A binder for this site on the type II toxin-antitoxin system HicA family toxin from Acidimicrobiia bacterium faces a mixed chemical problem. Loops and neighbouring helices set acidic, basic and amide side chains beside aromatic and aliphatic ones, so nonpolar surface must be covered without stranding polar groups. The binder here is an antibody Fv, numbered sequentially along each chain. All structures and binding outcomes are computed, and none has been tested by experiment.

Target sequence: MSRRLTPVSHRDLLRKLRSLGWEGPMRGSKHSHMVRPGREYPLTIPNPHSGQEVSVPLLRQILRQAGISRDEWLDG

Starting design: VH: EVKLEESGGGLVQPGGSMKLSCVASGFTVSSNSINWVRQSPEKGLDWVAEIIEGYRGAVTHYAESVKGRFTISRDDSKNSVYLQMNNLRPEDTGIYYCTPLLDYYDYWGQGTLVTVSA VL: DVVMTQTPLSLPVSLGDQASISCRSSQSLLLDDDDSSLHWFLQKPGQSPKLLIYKVSNLYSGVPERFSGSGSGTDFTLKISRVEAEDLGVYFCSQDTGDGYTFGGGTKLEIK

Co-folded model of the target and the binder:
């Protein structure tokens, strides 16, 4: 059985993305952005809201756009 | 000026193989997401595959209809992306485009025609 | 897979008319913070597709203000306030939530 993605807190999202080479966030009006050396476009992530976790569908989109595999994410 | 140029299409019989190329200029393929999207009259626009720079090198994703048959790859020294297509079927017929599919990098090539017919 | 359904398939108009094209998704496209992962493309005759609108209502660079997008969740609409000849072609909606991209079947905007 493969391990499944689960919702993640905004804090844990940032921590893991930083450990995988992403810098930021830089806060925008509706979203925040992270950057990575060697990428010409930023990664868009949600702004934090009181207690709200990042849903699995949104997490899956973020990981795909960041080029992070499920195993890389779960191992961190 | 950003340019994307697809090539390698042609006529092939069912079960055959073909390799498409996409050469980019004006942006760096290793710094961007690059996708293959195909178009046919019967199926419209149909996303095929994606290659993106990940933490430990390039990461790829595939539409379910092509998994196991198609392979997307990249040659950073030539600023090029490829699509190796094996075990081709008539329903793979269409014009194949390469494109970043990014909301601030909307560039598409002219496409290359692939015809899979007996 | 997320299925995108467009209506109508064909929309005959006169120049200067308002046009309205619908796109419905089989699953919610809502991202956190009320964004939806819904985009619109136009393909003019003999050309490759071009992005018009991203994330429901944001006009891509160079797109005229007569285009607008609205909707949320599963139901989305593209409107053209006054159709011009350069607007003719096939309109596609698309989504990129989760495991990949899917496109609607297209709506052909054509002269009566």
């Amino acid at each position: 059985m493969s391990r499944r993605l689960t919702p993640v807190s905004h804090r844990d999202l940032l921590r893991k993305l930083r450990s995988l080479g992403w810098e930021g966030p830089m806060r925008g009006s509706k979203h925040s952005h992270m950057v990575r050396p060697g990428r010409e476009y930023p990664l868009t992530i949600p702004n934090p809201h009181s207690g709200q976790e990042v849903s699995v569908p949104l997490l899956r989109q973020i990981l795909r756009q960041a080029g992070i595999s499920r195993d890389e994410w779960l191992d961190g | 000026e950003v340019k994307l140029e697809e090539s390698g299409g042609g006529l092939v019989q069912p079960g055959g193989s073909m390799k498409l190329s996409c050469v980019a200029s004006g942006f760096t393929v290793s710094s961007n997401s690059i996708n293959w999207v195909r178009q046919s009259p019967e199926k419209g626009l149909d996303w095929v595959a994606e290659i993106i720079e990940g933490y430990r090198g390039a990461v790829t994703h595939y539409a379910e209809s092509v998994k196991g048959r198609f392979t997307i790859s990249r040659d950073d020294s030539k600023n090029s992306v490829y699509l190796q297509m094996n075990n081709l079927r008539p329903e793979d017929t269409g014009i194949y485009y390469c494109t970043p599919l990014l909301d601030y990098y909307d560039y598409w090539g002219q496409g290359t025609l692939v015809t899979v017919s007996a | 897979d997320v299925v995108m359904t467009q209506t109508p398939l064909s929309l005959p108009v006169s120049l200067g008319d308002q046009a309205s094209i619908s796109c419905r998704s089989s699953q919610s496209l809502l991202l956190d913070d009320d964004d939806s992962s819904l985009h619109w493309f136009l393909q003019k005759p003999g050309q490759s597709p071009k992005l018009l609108i991203y994330k429901v209502s944001n006009l891509y660079s160079g797109v005229p203000e007569r285009f607008s997008g609205s909707g949320s969740g599963t139901d989305f609409t593209l409107k053209i306030s006054r159709v011009e000849a350069e607007d003719l072609g096939v309109y596609f909606c698309s989504q990129d939530t989760g495991d990949g991209y899917t496109f609607g079947g297209g709506t052909k905007l054509e002269i009566k």

The starting design is the first running best. If heavy-chain Thr28Asn is applied to it, binding is predicted to go down. The threonine, in CDR-H1, only grazes target Glu40, and the variant cannot be placed reliably. So marginal a contact does not explain the loss.

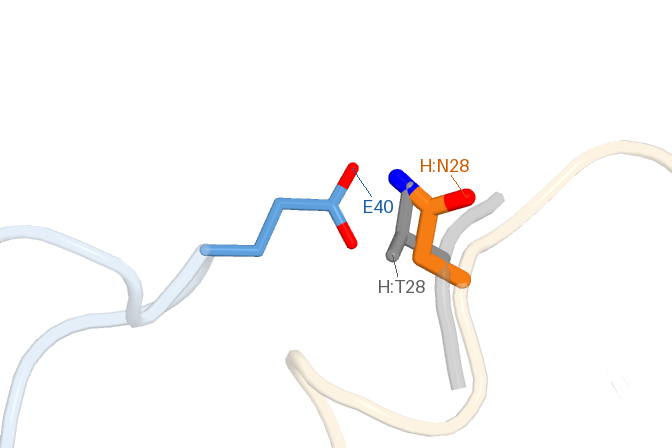
Heavy-chain Thr28Asn near target Glu40, with the old side chain gray, the new one orange and target residues blue. Dashes in these pictures mark polar contacts in a single prediction; the text counts only contacts that most of the models share.

Under heavy-chain Tyr55Trp, predicted affinity for the target goes down. This CDR-H2 tyrosine rests against target Leu20. Tryptophan is also aromatic, but its larger ring system may fit poorly, although the variant's position is too uncertain to tell.

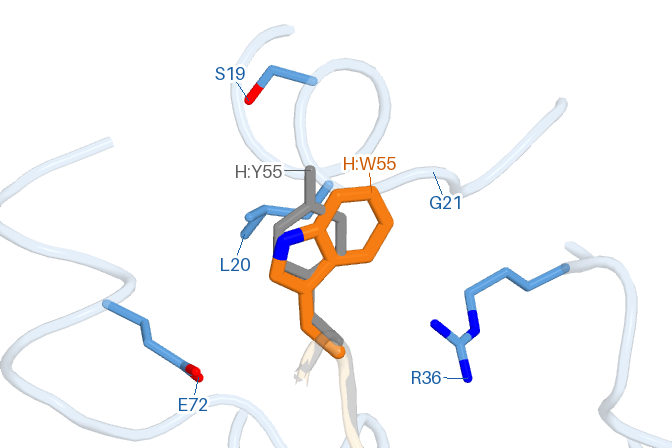
Heavy-chain Tyr55Trp with target Ser19, Leu20, Gly21, Arg36 and Glu72.

Introduced into the running best, heavy-chain Glu53Trp/Tyr104Met produces a computed loss in binding. The CDR-H2 glutamate hydrogen-bonds through its backbone to target Arg39, while the CDR-H3 tyrosine lies against target Tyr41 and Pro42. Losing an acid near an arginine or a ring from that patch could each be costly, but no dependable complex emerges and the edits cannot be separated.

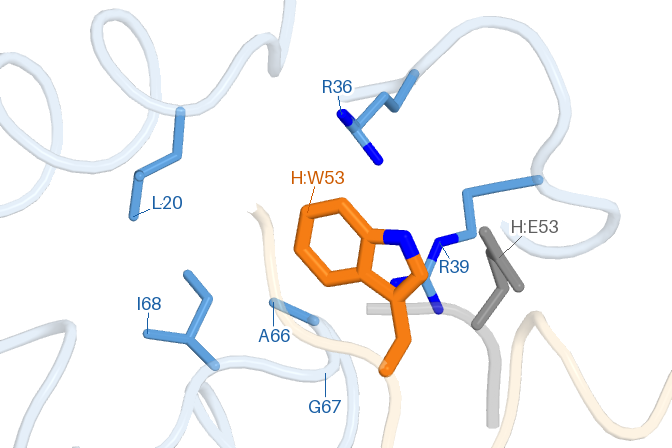
Heavy-chain Glu53Trp with target residues including Leu20, Arg36 and Arg39.

The predicted affinity conferred by heavy-chain Asn32Met/Leu102Thr far exceeds that of the running best, and both edits are carried forward. In CDR-H1, asparagine hydrogen-bonds to target Glu40 and touches Tyr41, whereas methionine packs against both. In CDR-H3, threonine keeps leucine's contact with target Tyr41. Heavy-chain Tyr105 now settles against both target residues and bonds to the Glu40 backbone. Closer packing seems to outweigh lost hydrogen bonds to target Gly38, Arg39 and Gln61, though this design alone cannot credit either edit.

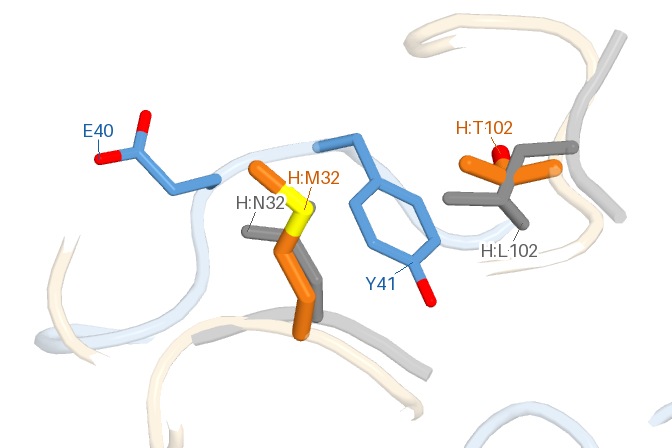
Heavy-chain Asn32Met/Leu102Thr with target Glu40 and Tyr41.

Provided heavy-chain Ser31Arg/light-chain Gly98Asp is present, the binder's hold on the target is expected to loosen greatly. The arginine keeps serine's backbone bond to target Glu40 and extends its contacts to Gly38 and Arg39. The CDR-L3 aspartate, like the glycine, only skirts target Arg60 and Arg64. Despite new contacts elsewhere, heavy-chain Tyr105 loses its bond to the target Glu40 backbone, and light-chain Asp99 its salt bridge to target Arg60. Placing opposite charges near one another does not seem to be enough.

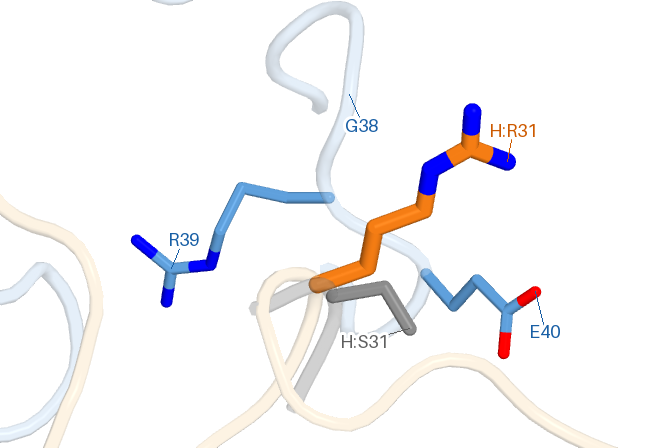
Heavy-chain Ser31Arg with target Gly38, Arg39 and Glu40.

If heavy-chain Tyr104Phe is applied, modelled binding goes down. Phenylalanine still lies against target Tyr41 and Pro42, and heavy-chain Ile52 gains contact with target Arg39. The missing hydroxyl apparently matters, but the contacts do not show why.

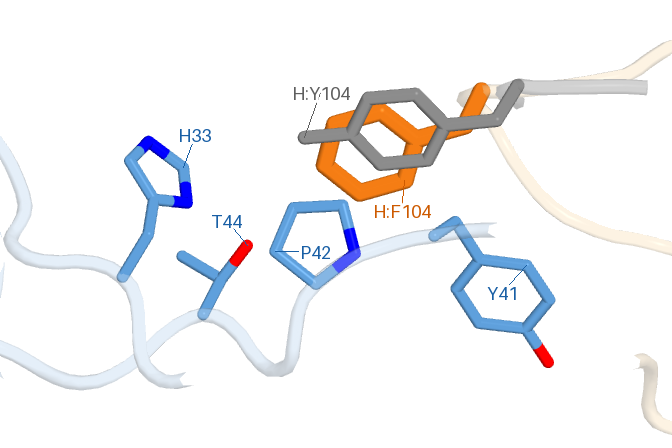
Heavy-chain Tyr104Phe with target His33, Tyr41, Pro42 and Thr44.

Under heavy-chain Ser31Gly, computed affinity falls. Glycine retains the backbone bond to target Glu40 but gives up serine's packing there. Heavy-chain Phe27 and Thr28 engage that glutamate instead, while heavy-chain Ser33 loses its bond to target Tyr41 and light-chain Asp99 its salt bridge. A small side chain may help keep CDR-H1 in register.

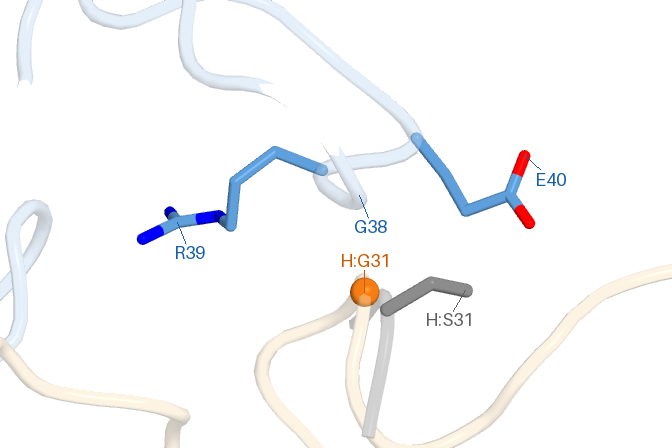
Heavy-chain Ser31Gly with target Gly38, Arg39 and Glu40.

Introduced into the running best, heavy-chain Ser31Lys/Met32Phe produces a large predicted loss in binding. Serine and methionine both lie against target Glu40, and methionine also against Tyr41, but the variant finds no credible placement. A long cation beside a rigid ring may crowd this loop, with either or both responsible.

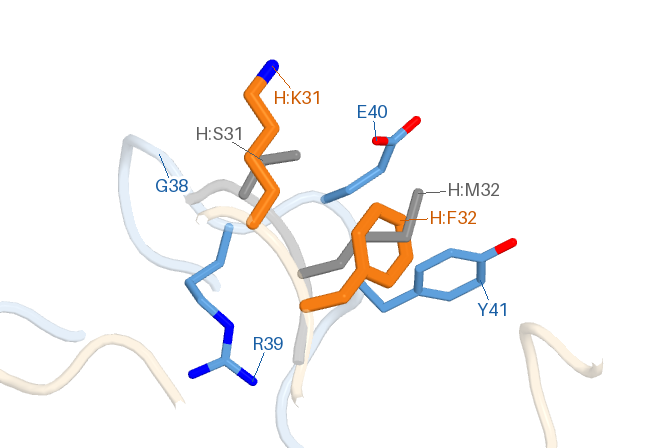
Heavy-chain Ser31Lys/Met32Phe with target Gly38, Arg39, Glu40 and Tyr41.

The modelled affinity conferred by heavy-chain Gly54Ala trails far behind that of the running best. This CDR-H2 glycine just brushes target Arg36 and Gly67, yet one added methyl group leaves the complex unresolved. Space may be tight, or the loop may need backbone angles that only glycine adopts easily.

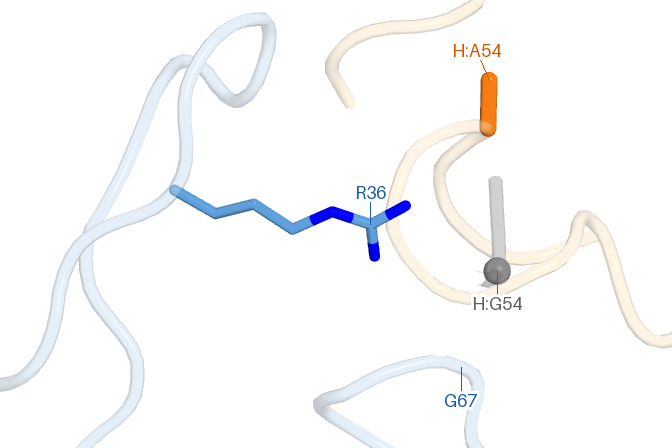
Heavy-chain Gly54Ala, laid onto the earlier design's pose, with target Arg36 and Gly67.

Provided heavy-chain Val59Ala/light-chain Asp35Pro is present, the binder's predicted hold loosens sharply. The CDR-H2 valine scarcely reaches target Gly67, while the CDR-L1 aspartate touches and hydrogen-bonds to target His31. Proline cannot supply that side-chain bond and may distort the loop, but the variant has no trustworthy pose and neither edit is isolated.

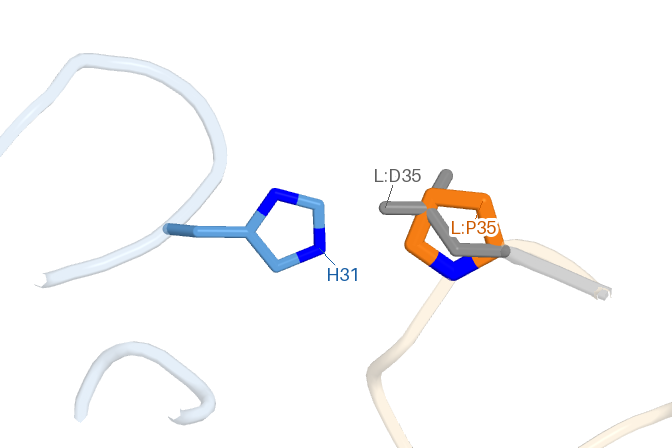
Light-chain Asp35Pro, laid onto the earlier design's pose, with target His31.

If heavy-chain Gly54Glu is applied, binding is expected to drop steeply. An acid could in principle pair with target Arg36, which the glycine brushes, but no convincing complex forms. Since alanine fares similarly, the likelier problem is the presence of a side chain, whatever its charge.

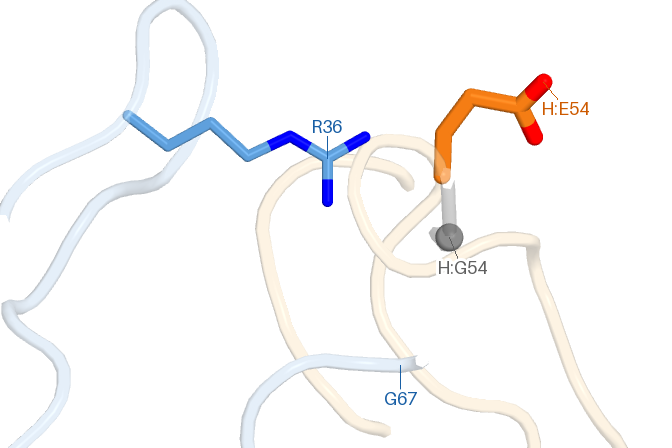
Heavy-chain Gly54Glu, laid onto the earlier design's pose, with target Arg36 and Gly67.

Under heavy-chain Arg56Tyr, predicted affinity goes down markedly. This CDR-H2 arginine forms a salt bridge with target Glu72, which neutral tyrosine cannot reproduce. The variant's placement is uncertain, so the cause could be the lost charge or a poorly accommodated ring.

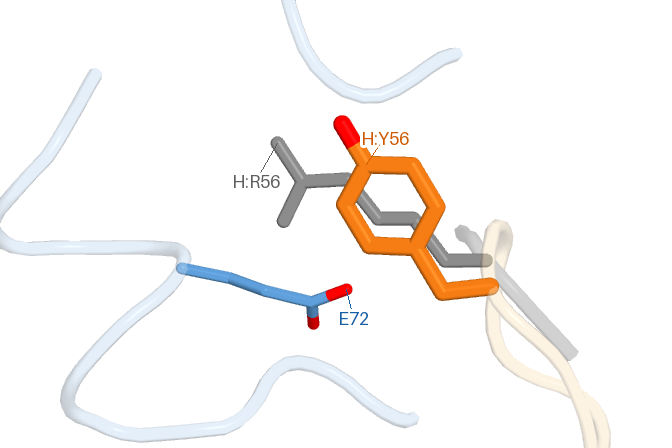
Heavy-chain Arg56Tyr, laid onto the earlier design's pose, with target Glu72.

Introduced into the running best, heavy-chain Ser33Ala/Asp103Tyr produces a computed gain in binding, and both edits are kept. Serine's backbone bond to target Tyr41 gives way to a faint alanine contact. In CDR-H3, an aspartate with no steady partner becomes a tyrosine that grazes target Thr44. Heavy-chain Ile52 and Glu53 engage target Arg39, the latter leaving Arg36. Shedding an unpaired charge may help, but the contacts single out neither edit. Heavy-chain Arg56 also loses its salt bridge, suggesting that this pairing is dispensable.

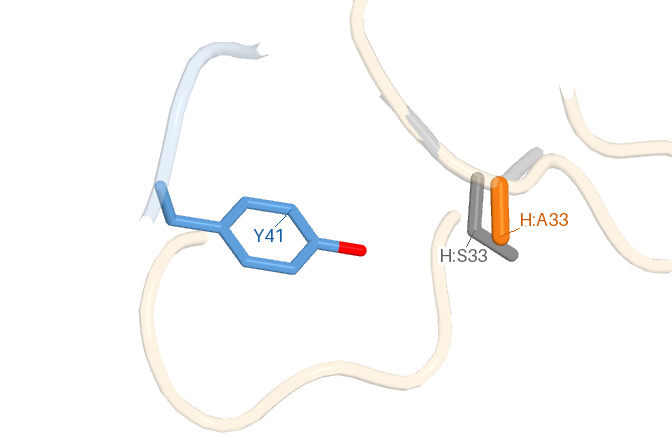
Heavy-chain Ser33Ala with target Tyr41.

The predicted affinity conferred by light-chain Leu31Pro/Gly100Leu falls far short of that of the running best. The CDR-L1 leucine sits against target Leu58 and Gln61, and the CDR-L3 glycine lightly touches target Arg64. Proline may spoil the helix contact, or the new leucine may crowd the arginine. Without a reliable structure, both remain conjecture.

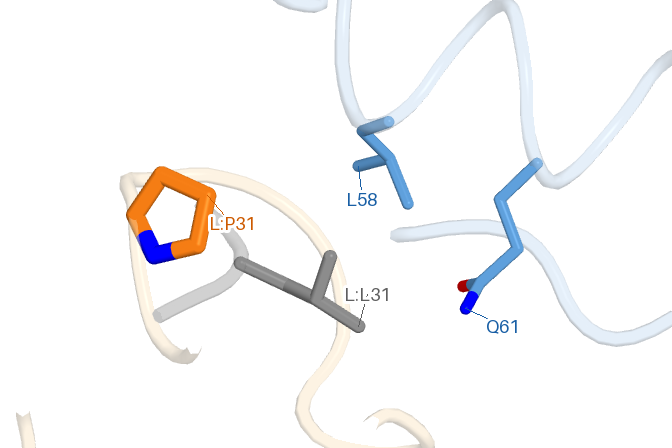
Light-chain Leu31Pro, laid onto the earlier design's pose, with target Leu58 and Gln61.

Provided light-chain Asp96Glu is present, the binder's hold is expected to tighten, and the edit is carried forward. This CDR-L3 residue keeps its backbone bond to target Gln61, while its side-chain bond moves from Gln61 to Gln65, one helical turn along. The charge is unchanged, so the extra methylene probably lets the carboxylate reach a better-placed amide.

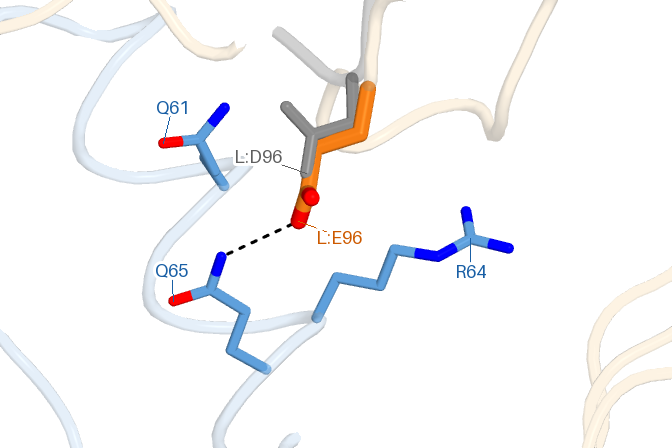
Light-chain Asp96Glu with target Gln61, Arg64 and Gln65.

If heavy-chain Thr102Leu is applied, restoring the original residue, predicted binding goes down heavily. Either side chain contacts target Tyr41, but with leucine, heavy-chain Tyr105 no longer packs against target Glu40 and Tyr41. Heavy-chain Trp47 also leaves target Arg64, and new contacts from heavy-chain Val59 and light-chain Tyr101 do not compensate. This reversal isolates threonine's value in the present background, and suggests that its smaller size leaves room for the neighbouring tyrosine.

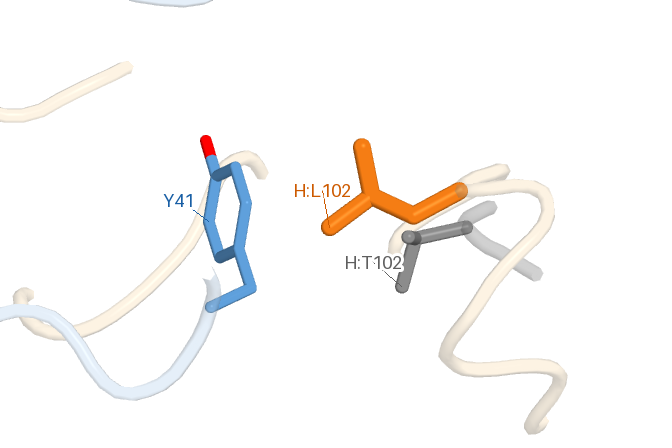
Heavy-chain Thr102Leu with target Tyr41.

The best design overall therefore carries heavy-chain Asn32Met/Ser33Ala/Leu102Thr/Asp103Tyr and light-chain Asp96Glu. It is predicted to bind far better than the starting design, with moderate confidence in the modelled interface.

Final design: VH: EVKLEESGGGLVQPGGSMKLSCVASGFTVSSMAINWVRQSPEKGLDWVAEIIEGYRGAVTHYAESVKGRFTISRDDSKNSVYLQMNNLRPEDTGIYYCTPLTYYYDYWGQGTLVTVSA VL: DVVMTQTPLSLPVSLGDQASISCRSSQSLLLDDDDSSLHWFLQKPGQSPKLLIYKVSNLYSGVPERFSGSGSGTDFTLKISRVEAEDLGVYFCSQETGDGYTFGGGTKLEIK

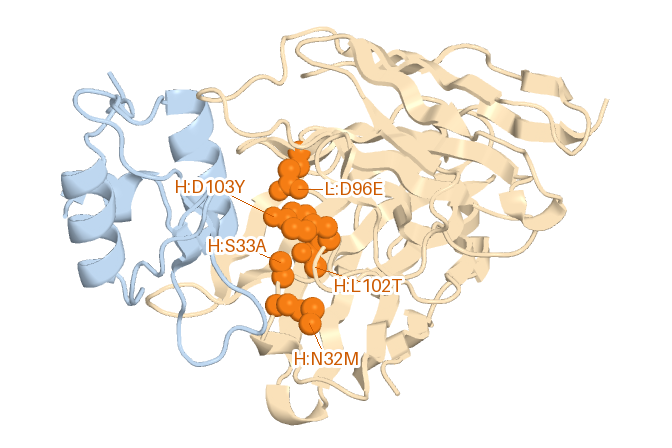
The whole final complex, with the target pale blue, the binder pale orange and side chains that differ from the start as orange spheres.

The predictions favor a binder that packs closely around target Glu40, Tyr41 and Pro42. On the heavy chain, this means a small polar serine at 31, a compact threonine at 102 and tyrosines at 104 and 105, with flexible methionine at 32 supported only as part of a pair. Along the target helix, they favor a light-chain glutamate at 96, long enough to reach Gln65, while heavy-chain Glu50 pairs with target Arg64 and heavy-chain Trp47 and His61 flank it. CDR-H2 does best with glycine at 54 near target Arg36, tyrosine at 55 against target Leu20 and arginine at 56. The predictions disfavor a side chain at heavy-chain 54, glycine at 31, tryptophan at 55, tyrosine at 56, leucine at 102 and phenylalanine at 104. Long cations at heavy-chain 31 and prolines in CDR-L1 also warrant caution, although each appears only alongside another edit.